Client: My target is a CBS domain-containing protein from Desulfovibrionaceae: MQIADIMRTTVIKVRPEAPVGHVLIWYGGMNNTFRNTYVVDHCDRLLGVVTIHRFLSLIVSPEVASQARAGHLDGREALLDALRRNMAASSDTPVGELMDADYPFAHPEDLFVMAGELIVERGIPAVPVIDPNGVLVGEISRRMILQFLVKNL

My starting minibinder is: MSFEEIREAMKTDDQDAYGKVAFELQKEGEKDLLFLIYFRMSPLLRGIPLTEEQEEKLDEVLERIYKNGKISEEDMEILRKIQEELDKEEQ

In silico complex, binder last:
């Protein structure tokens, strides 16, 4: 049972020069919020990964969290305004500046348990799948593996 | 944002183009056009190609929303039917 048998081939992919604001908007309309953003070149070769954790760290900053705990963001609107300012401040940043270029990857012919091992050991939500030329061809997630196991075991 | 820019984005698999259009529509407060963009993005991410008939219907819905500034109940029913067709295809 190979990764190719389970993986999804439709992925979130963007160019490194794409502003964060253009990328974040995708998450406002998606039903599945656990998907990674993949940064690719014009040939769809994987350059890096931006996780939801990375995006959240820009918006829910240590400063905002500290102020909220101290009671300095009194009321719902003060907190939302602080979060909006952080989101706006990040909006023009090219997504390539945020990506993790050393993120783990797998190949379509690998056994699916190899992706499961990476997910468990690294604590990551999903693994990008690349072909021999480095082209992003899919993604295999912890949810997809678990769903497969529940349905077939 | 012009009709042609939105229409071109909806015809492509270029996710950067969708992101740019969606962001600008949100900035402009064009909620109904933004809703249509999100509606079109969904099958792209699900890997379900639209039929030629569905594409034509979306094009007509886009034109009506753009001209009228809002989505009609008739257009919502068209979108609901397309969604049902897409959900059956995924099964």
């Amino acid at each position: 049972m190979q990764i190719a048998d389970i993986m999804r081939t439709t992925v979130i992919k963007v160019r490194p020069e794409a502003p964060v604001g253009h990328v974040l908007i995708w998450y406002g309309g998606m039903n599945n919020t656990f998907r990674n953003t993949y940064v690719v070149d014009h040939c769809d070769r994987l350059l890096g990964v931006v996780t939801i954790h990375r995006f959240l760290s820009l918006i829910v900053s240590p400063e905002v969290a500290s102020q909220a705990r101290a009671g300095h963001l009194d009321g719902r609107e003060a907190l939302l305004d602080a979060l909006r300012r952080n989101m706006a401040a990040s909006s023009d940043t090219p997504v390539g500046e945020l990506m993790d270029a050393d993120y783990p990857f797998a190949h379509p012919e690998d056994l699916f348990v190899m992706a499961g091992e990476l997910i468990v050991e690294r604590g990551i939500p999903a693994v990008p799948v690349i072909d021999p030329n480095g082209v992003l061809v899919g993604e295999i997630s912890r949810r997809m593996i678990l769903q497969f196991l529940v349905k077939n075991l | 944002m012009s009709f042609e820019e939105i229409r071109e984005a909806m015809k492509t698999d270029d996710q950067d183009a969708y992101g740019k259009v969606a962001f600008e529509l949100q900035k402009e407060g064009e909620k109904d056009l933004l809703f249509l963009i999100y509606f079109r993005m969904s099958p792209l991410l699900r890997g379900i190609p639209l039929t030629e008939e569905q594409e034509e219907k979306l094009d007509e819905v886009l034109e009506r929303i753009y001209k009228n500034g809002k989505i009609s109940e008739e257009d919502m029913e068209i979108l609901r039917k397309i969604q049902e067709e897409l959900d059956k295809e995924e099964q």

How does it sit?

Consultant: Every structure and change in binding here is computed, not measured. The binder uses its second and third helices. Its Q15, Y18, M41 and L45 surround target W26, while its A22, Q26 and Y38 meet target I25. Binder Q15, D16 and Y38 hydrogen-bond to the target's backbone. Each step is compared with the baseline, the best design so far.

Client: Binder F23 rests against target G21 and H22. Briefly: F to T at position 23, and binding?

Consultant: Impairs it greatly, in the prediction. No reliable pose emerges. Threonine is probably too small to replace the ring.

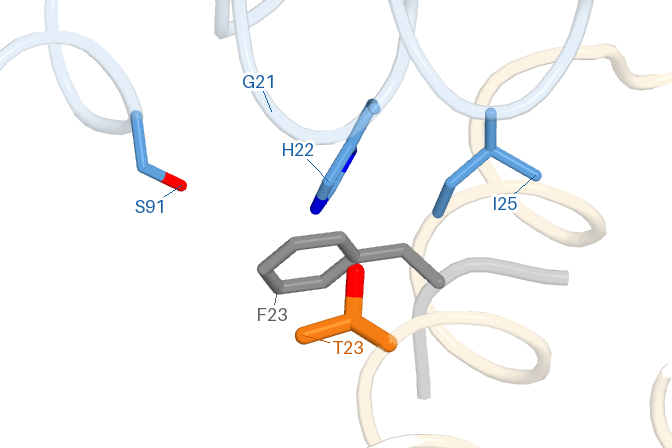
F to T at position 23 near target G21 and H22, with old side chain gray, new orange and target blue. Only one of the repeated predictions is pictured each time, with dashes for its possible hydrogen bonds; the text goes by what most predictions agree on, which may be fewer bonds.

Client: Binder Q15 bonds to target V11, K13 and W26, D16 meets target V14 and R15, and G19 grazes the target helix. How would Q to R at position 15, D to A at 16 and G to N at 19 change the interaction?

Consultant: They should weaken it greatly. The placement becomes uncertain; lost bonds or crowding could be responsible.

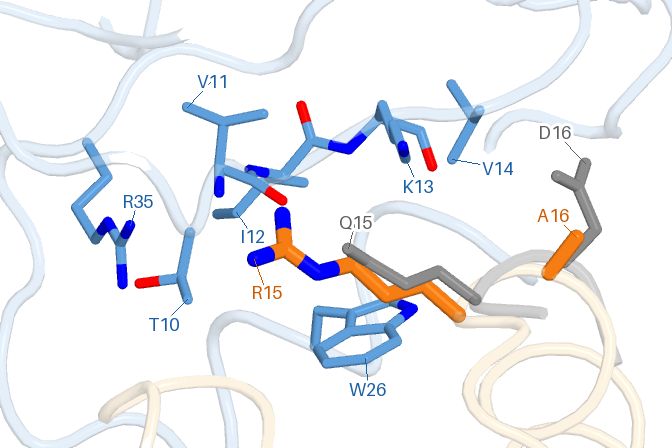
Q to R at position 15 and D to A at 16, overlaid on the earlier pose near target V11 and K13.

Client: I'm worried I to L at position 37, P to V at 43 and K to E at 67 might wreck binding, though none steadily touches the target. Should I be?

Consultant: No, they should enhance it, and all enter the baseline. They make no steady contacts either, and binder Q15 loses its bond to target W26. Replacing proline might steady the third helix, but no mutation is isolated.

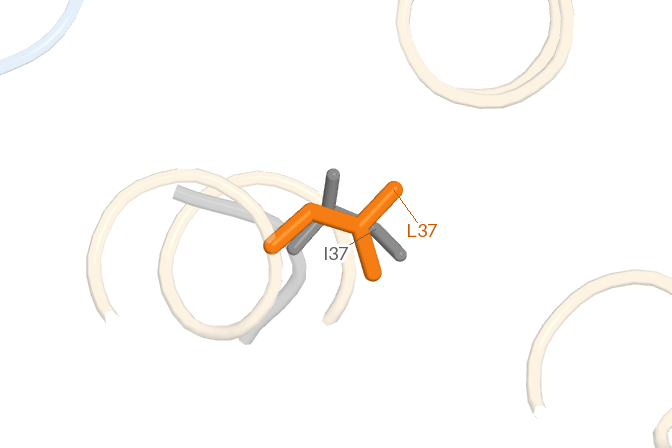
I to L at position 37, with no target residue nearby.

Client: Binder T12 lacks steady contact, F23 meets target G21 and H22, and Q26 meets target I25. Briefly: T to S at position 12, F to Y at 23 and Q to K at 26?

Consultant: Predicted binding improves, and all three join the baseline. The contacts stay the same, leaving the gain unexplained.

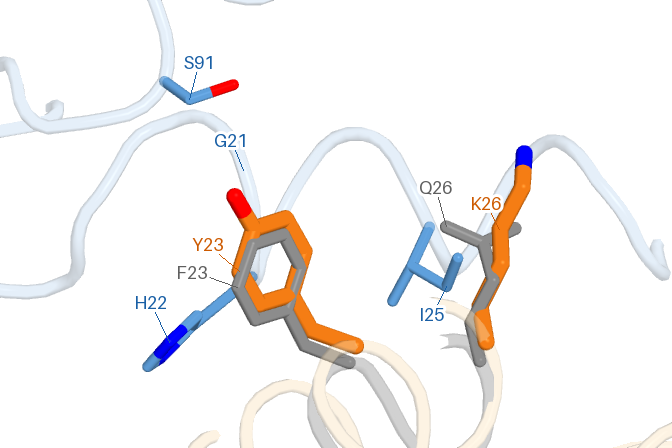
F to Y at position 23 and Q to K at 26, near target G21, H22 and I25.

Client: Binder D16 meets target V14 and R15, K20 meets target H22, and R46 grazes target T10. How would D to N at position 16, K to R at 20 and R to G at 46 change things?

Consultant: They should weaken binding. Binder N16 keeps its bond to target R15 but leaves target V14, which may contribute.

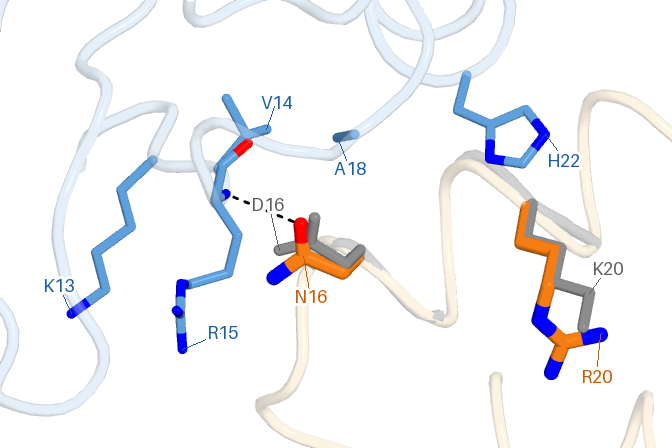
D to N at position 16 and K to R at 20, near target V14, R15 and H22.

Client: Binder Y38 bonds to target I25 and lies against target G28 and G29. Should I worry about Y to F at position 38?

Consultant: No, predicted binding is about the same, and the baseline keeps tyrosine. Phenylalanine touches target I25, W26, G29 and M30, so packing may offset the lost hydrogen bond.

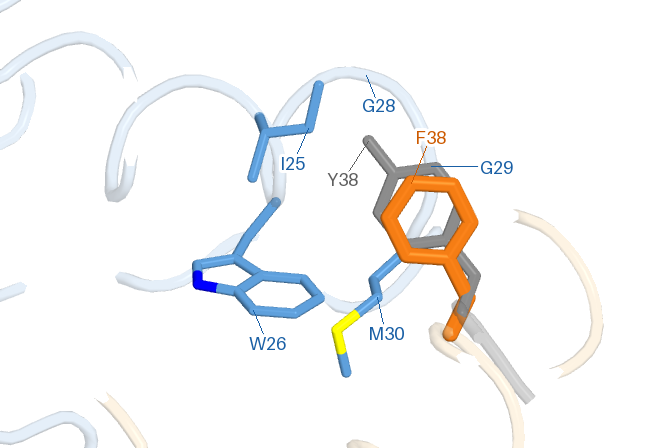
Y to F at position 38, near target I25, W26 and M30.

Client: Binder K26 touches target I25, L45 meets target T10, W26 and R35, and I65 lacks steady contact. Briefly: K to L at position 26, L to F at 45 and I to A at 65?

Consultant: Predicted binding drops sharply. Binder L26 still meets target I25, but F45 lies against target T10, V11 and F34, losing the backbone bond to T10. The ring may fit poorly, or alanine may loosen the binder's fold.

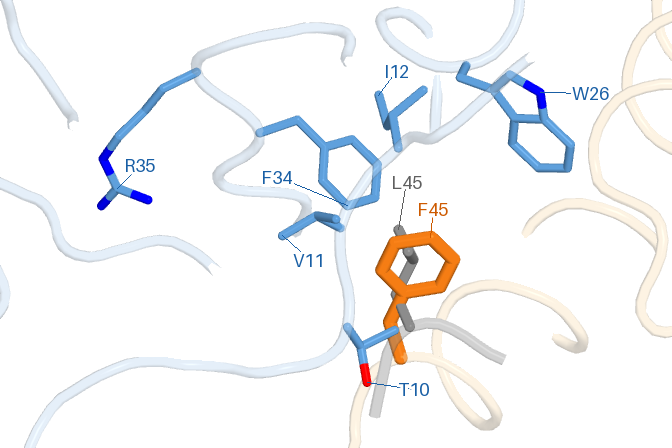
L to F at position 45, near target T10, V11 and F34.

Client: Binder Q15 bonds to target V11 and K13, Y23 covers target G21 and H22, and L45 bonds to target T10. How would Q to A at position 15, Y to R at 23 and L to M at 45 fare?

Consultant: They should weaken binding greatly. Those bonds vanish, and binder D16 leaves target V14 and R15. New bonds to target H22, W26 and S91 apparently cannot replace that hold on the target's loop.

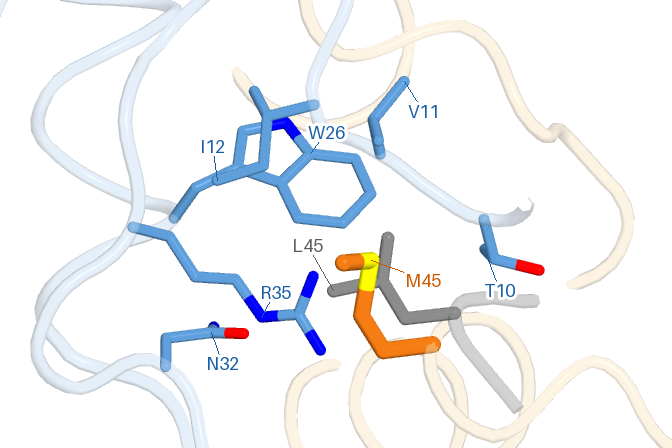
L to M at position 45, near target T10, I12 and W26.

Client: Binder K20 touches target H22, L45 meets target T10, W26 and R35, and R46 grazes target T10. Should I fear K to E at position 20, L to M at 45 and R to G at 46?

Consultant: Yes, binding is predicted to worsen greatly. Most contacts persist, though binder M45 misses target R35. Losing leucine's branched shape or two positive charges might matter.

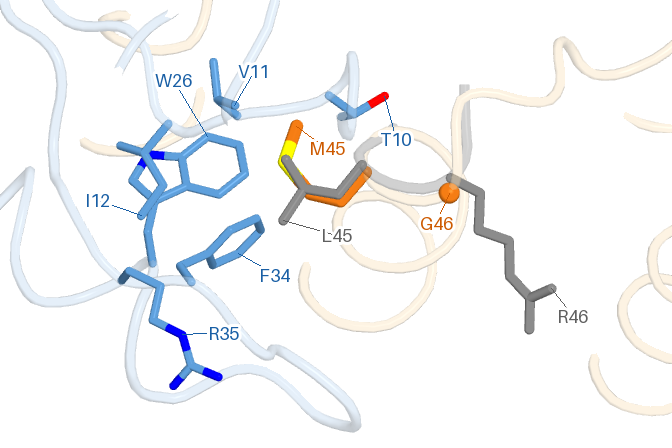
L to M at position 45 and R to G at 46, near target T10 and R35.

Client: Binder G19 skims target H22, I25 and W26, with K20 and L45 placed as before. Briefly: G to D at position 19, K to E at 20 and L to Q at 45?

Consultant: Modelled binding is severely impaired, with no dependable pose. Aspartate may crowd the target helix, and glutamine may suit leucine's greasy contact poorly.

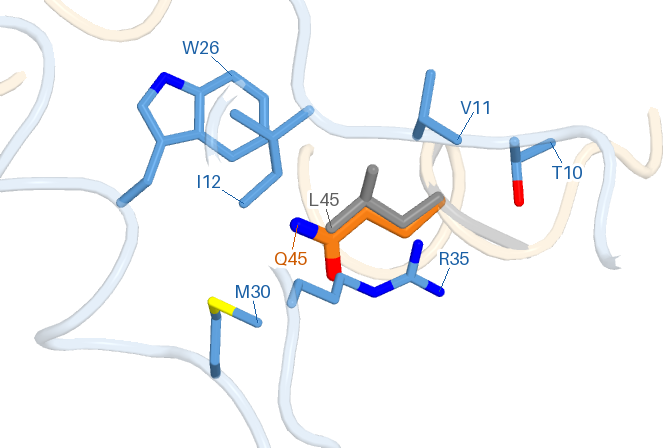
L to Q at position 45, overlaid on the earlier pose near target T10 and W26.

Client: Binder Q15 holds target V11 and K13, while G19 and Y23 face target H22. How would Q to Y at position 15, G to S at 19 and Y to S at 23 affect binding?

Consultant: They should weaken it greatly. The binder cannot be placed confidently, perhaps because glutamine's bonds and the ring at 23 go together.

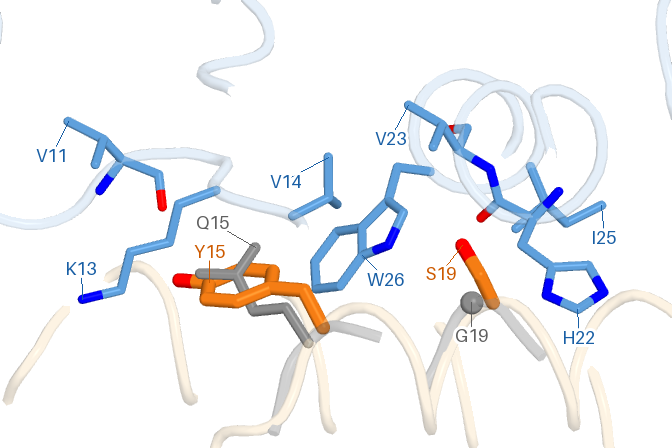
Q to Y at position 15 and G to S at 19, overlaid on the earlier pose near target K13 and W26.

Client: Binder Q15 and D16 bond to the target's loop, and M41 touches target W26. Might Q to M at position 15, D to P at 16 and M to H at 41 wreck binding?

Consultant: Yes, it is predicted to fall steeply. Binder M15 and H41 touch target W26, and P16 touches target V14, but the bonds to target V11, K13 and R15 disappear. Packing alone seems insufficient there.

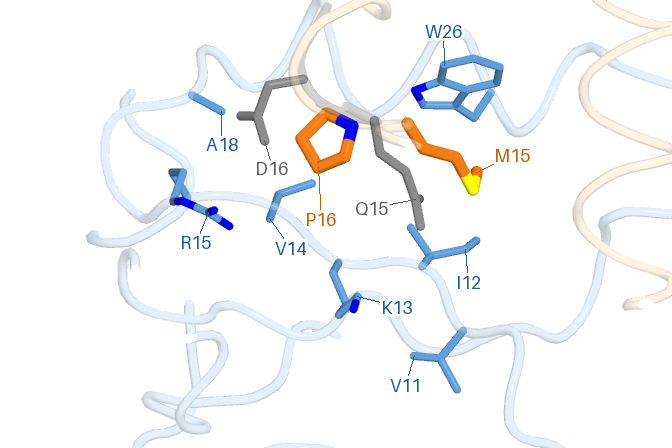
Q to M at position 15 and D to P at 16, near target V11, K13 and R15.

Client: Binder L45 bonds to target T10 and leans on target W26 and R35. Briefly: L to A at position 45 alone?

Consultant: It greatly impairs predicted binding. Alanine only brushes target T10 and F34. Leucine probably fills this space and positions its own backbone for bonding.

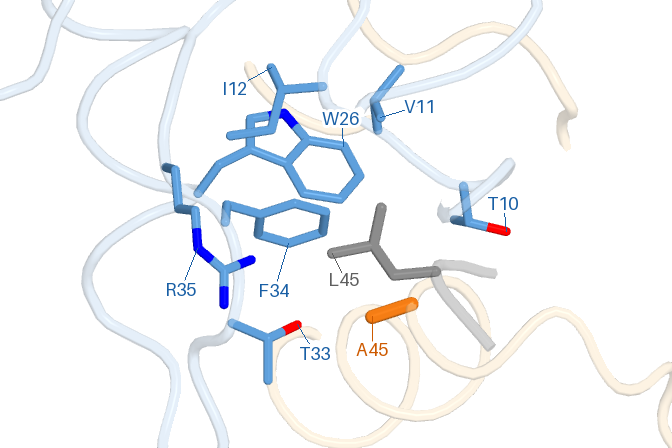
L to A at position 45, near target T10, W26 and F34.

Client: Binder Y18 and L45 touch target W26, and Y38 bonds to target I25. How would Y to M at position 18, Y to F at 38 and L to K at 45 change the interaction?

Consultant: They should weaken it greatly. Binder M18 and F38 touch target W26, while K45 bonds to target T33 but approaches target R8. Repulsion between those positive charges is plausible; the mutation at 38 is about neutral alone.

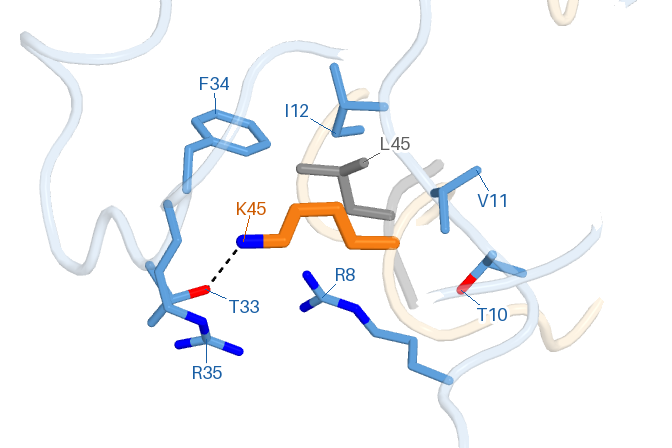
L to K at position 45, near target R8 and T33.

Client: Binder Q15 bonds to target V11 and K13 and touches target W26. Should Q to A at position 15 alone worry me?

Consultant: Yes, predicted binding is far worse. Alanine touches target W26 and bonds to it through its backbone, but both loop bonds go, as does binder L45's bond to target T10. Glutamine's amide likely anchors the loop.

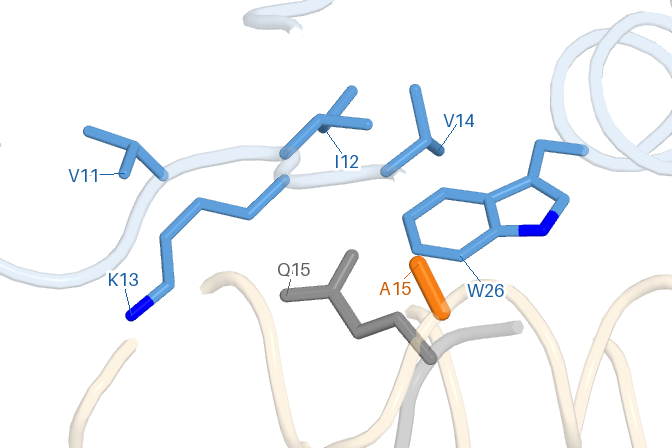
Q to A at position 15, near target V11, K13 and W26.

Client: Binder A9, in the first helix, has no steady target contact. Briefly: A to V at position 9?

Consultant: It improves predicted binding and joins the baseline. Valine also stays off the interface, while target W26 trades contact with binder Q15 and L45 for A22 and Y38. The larger side chain may adjust how the binder's helices settle.

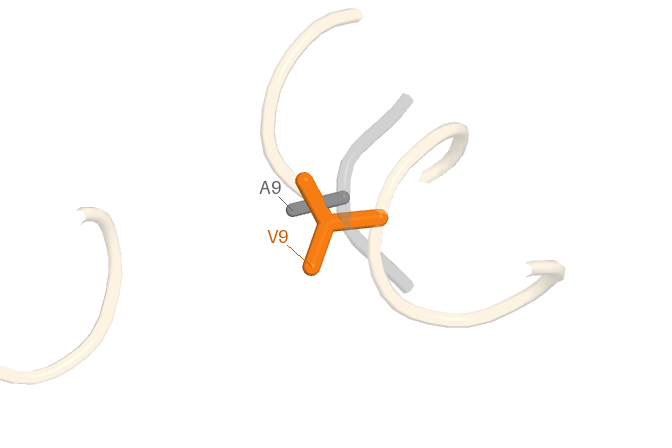
A to V at position 9, with no target residue nearby.

Client: Which design comes out best?

Consultant: That baseline, predicted to bind far better than the start. It carries V9, S12, Y23, K26, L37, V43 and E67: MSFEEIREVMKSDDQDAYGKVAYELKKEGEKDLLFLLYFRMSVLLRGIPLTEEQEEKLDEVLERIYENGKISEEDMEILRKIQEELDKEEQ

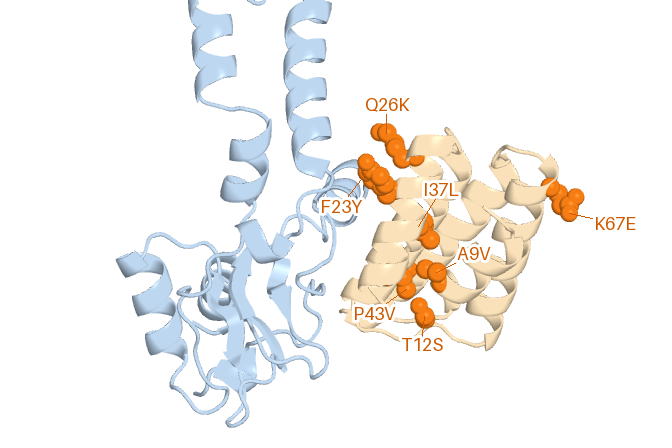
The final complex, with target pale blue, binder pale orange and changed side chains as orange spheres.

Client: What does this target want from a binder?

Consultant: The predictions favor glutamine at binder position 15 to hydrogen-bond with the target's loop backbone, leucine at 45 beside that loop, and an aromatic ring at 23 against target G21 and H22. Single mutations support all three. Binder Y18, A22, Y38 and M41 supply hydrophobic packing around target W26, with phenylalanine about as good at 38.

They also favor keeping binder D16, G19 and K20, though that evidence comes only from combined mutations. They argue against shrinking 15, 23 or 45 and, less certainly, against placing positive charge near target R8. With those anchors kept, positions away from the interface can still improve predicted binding.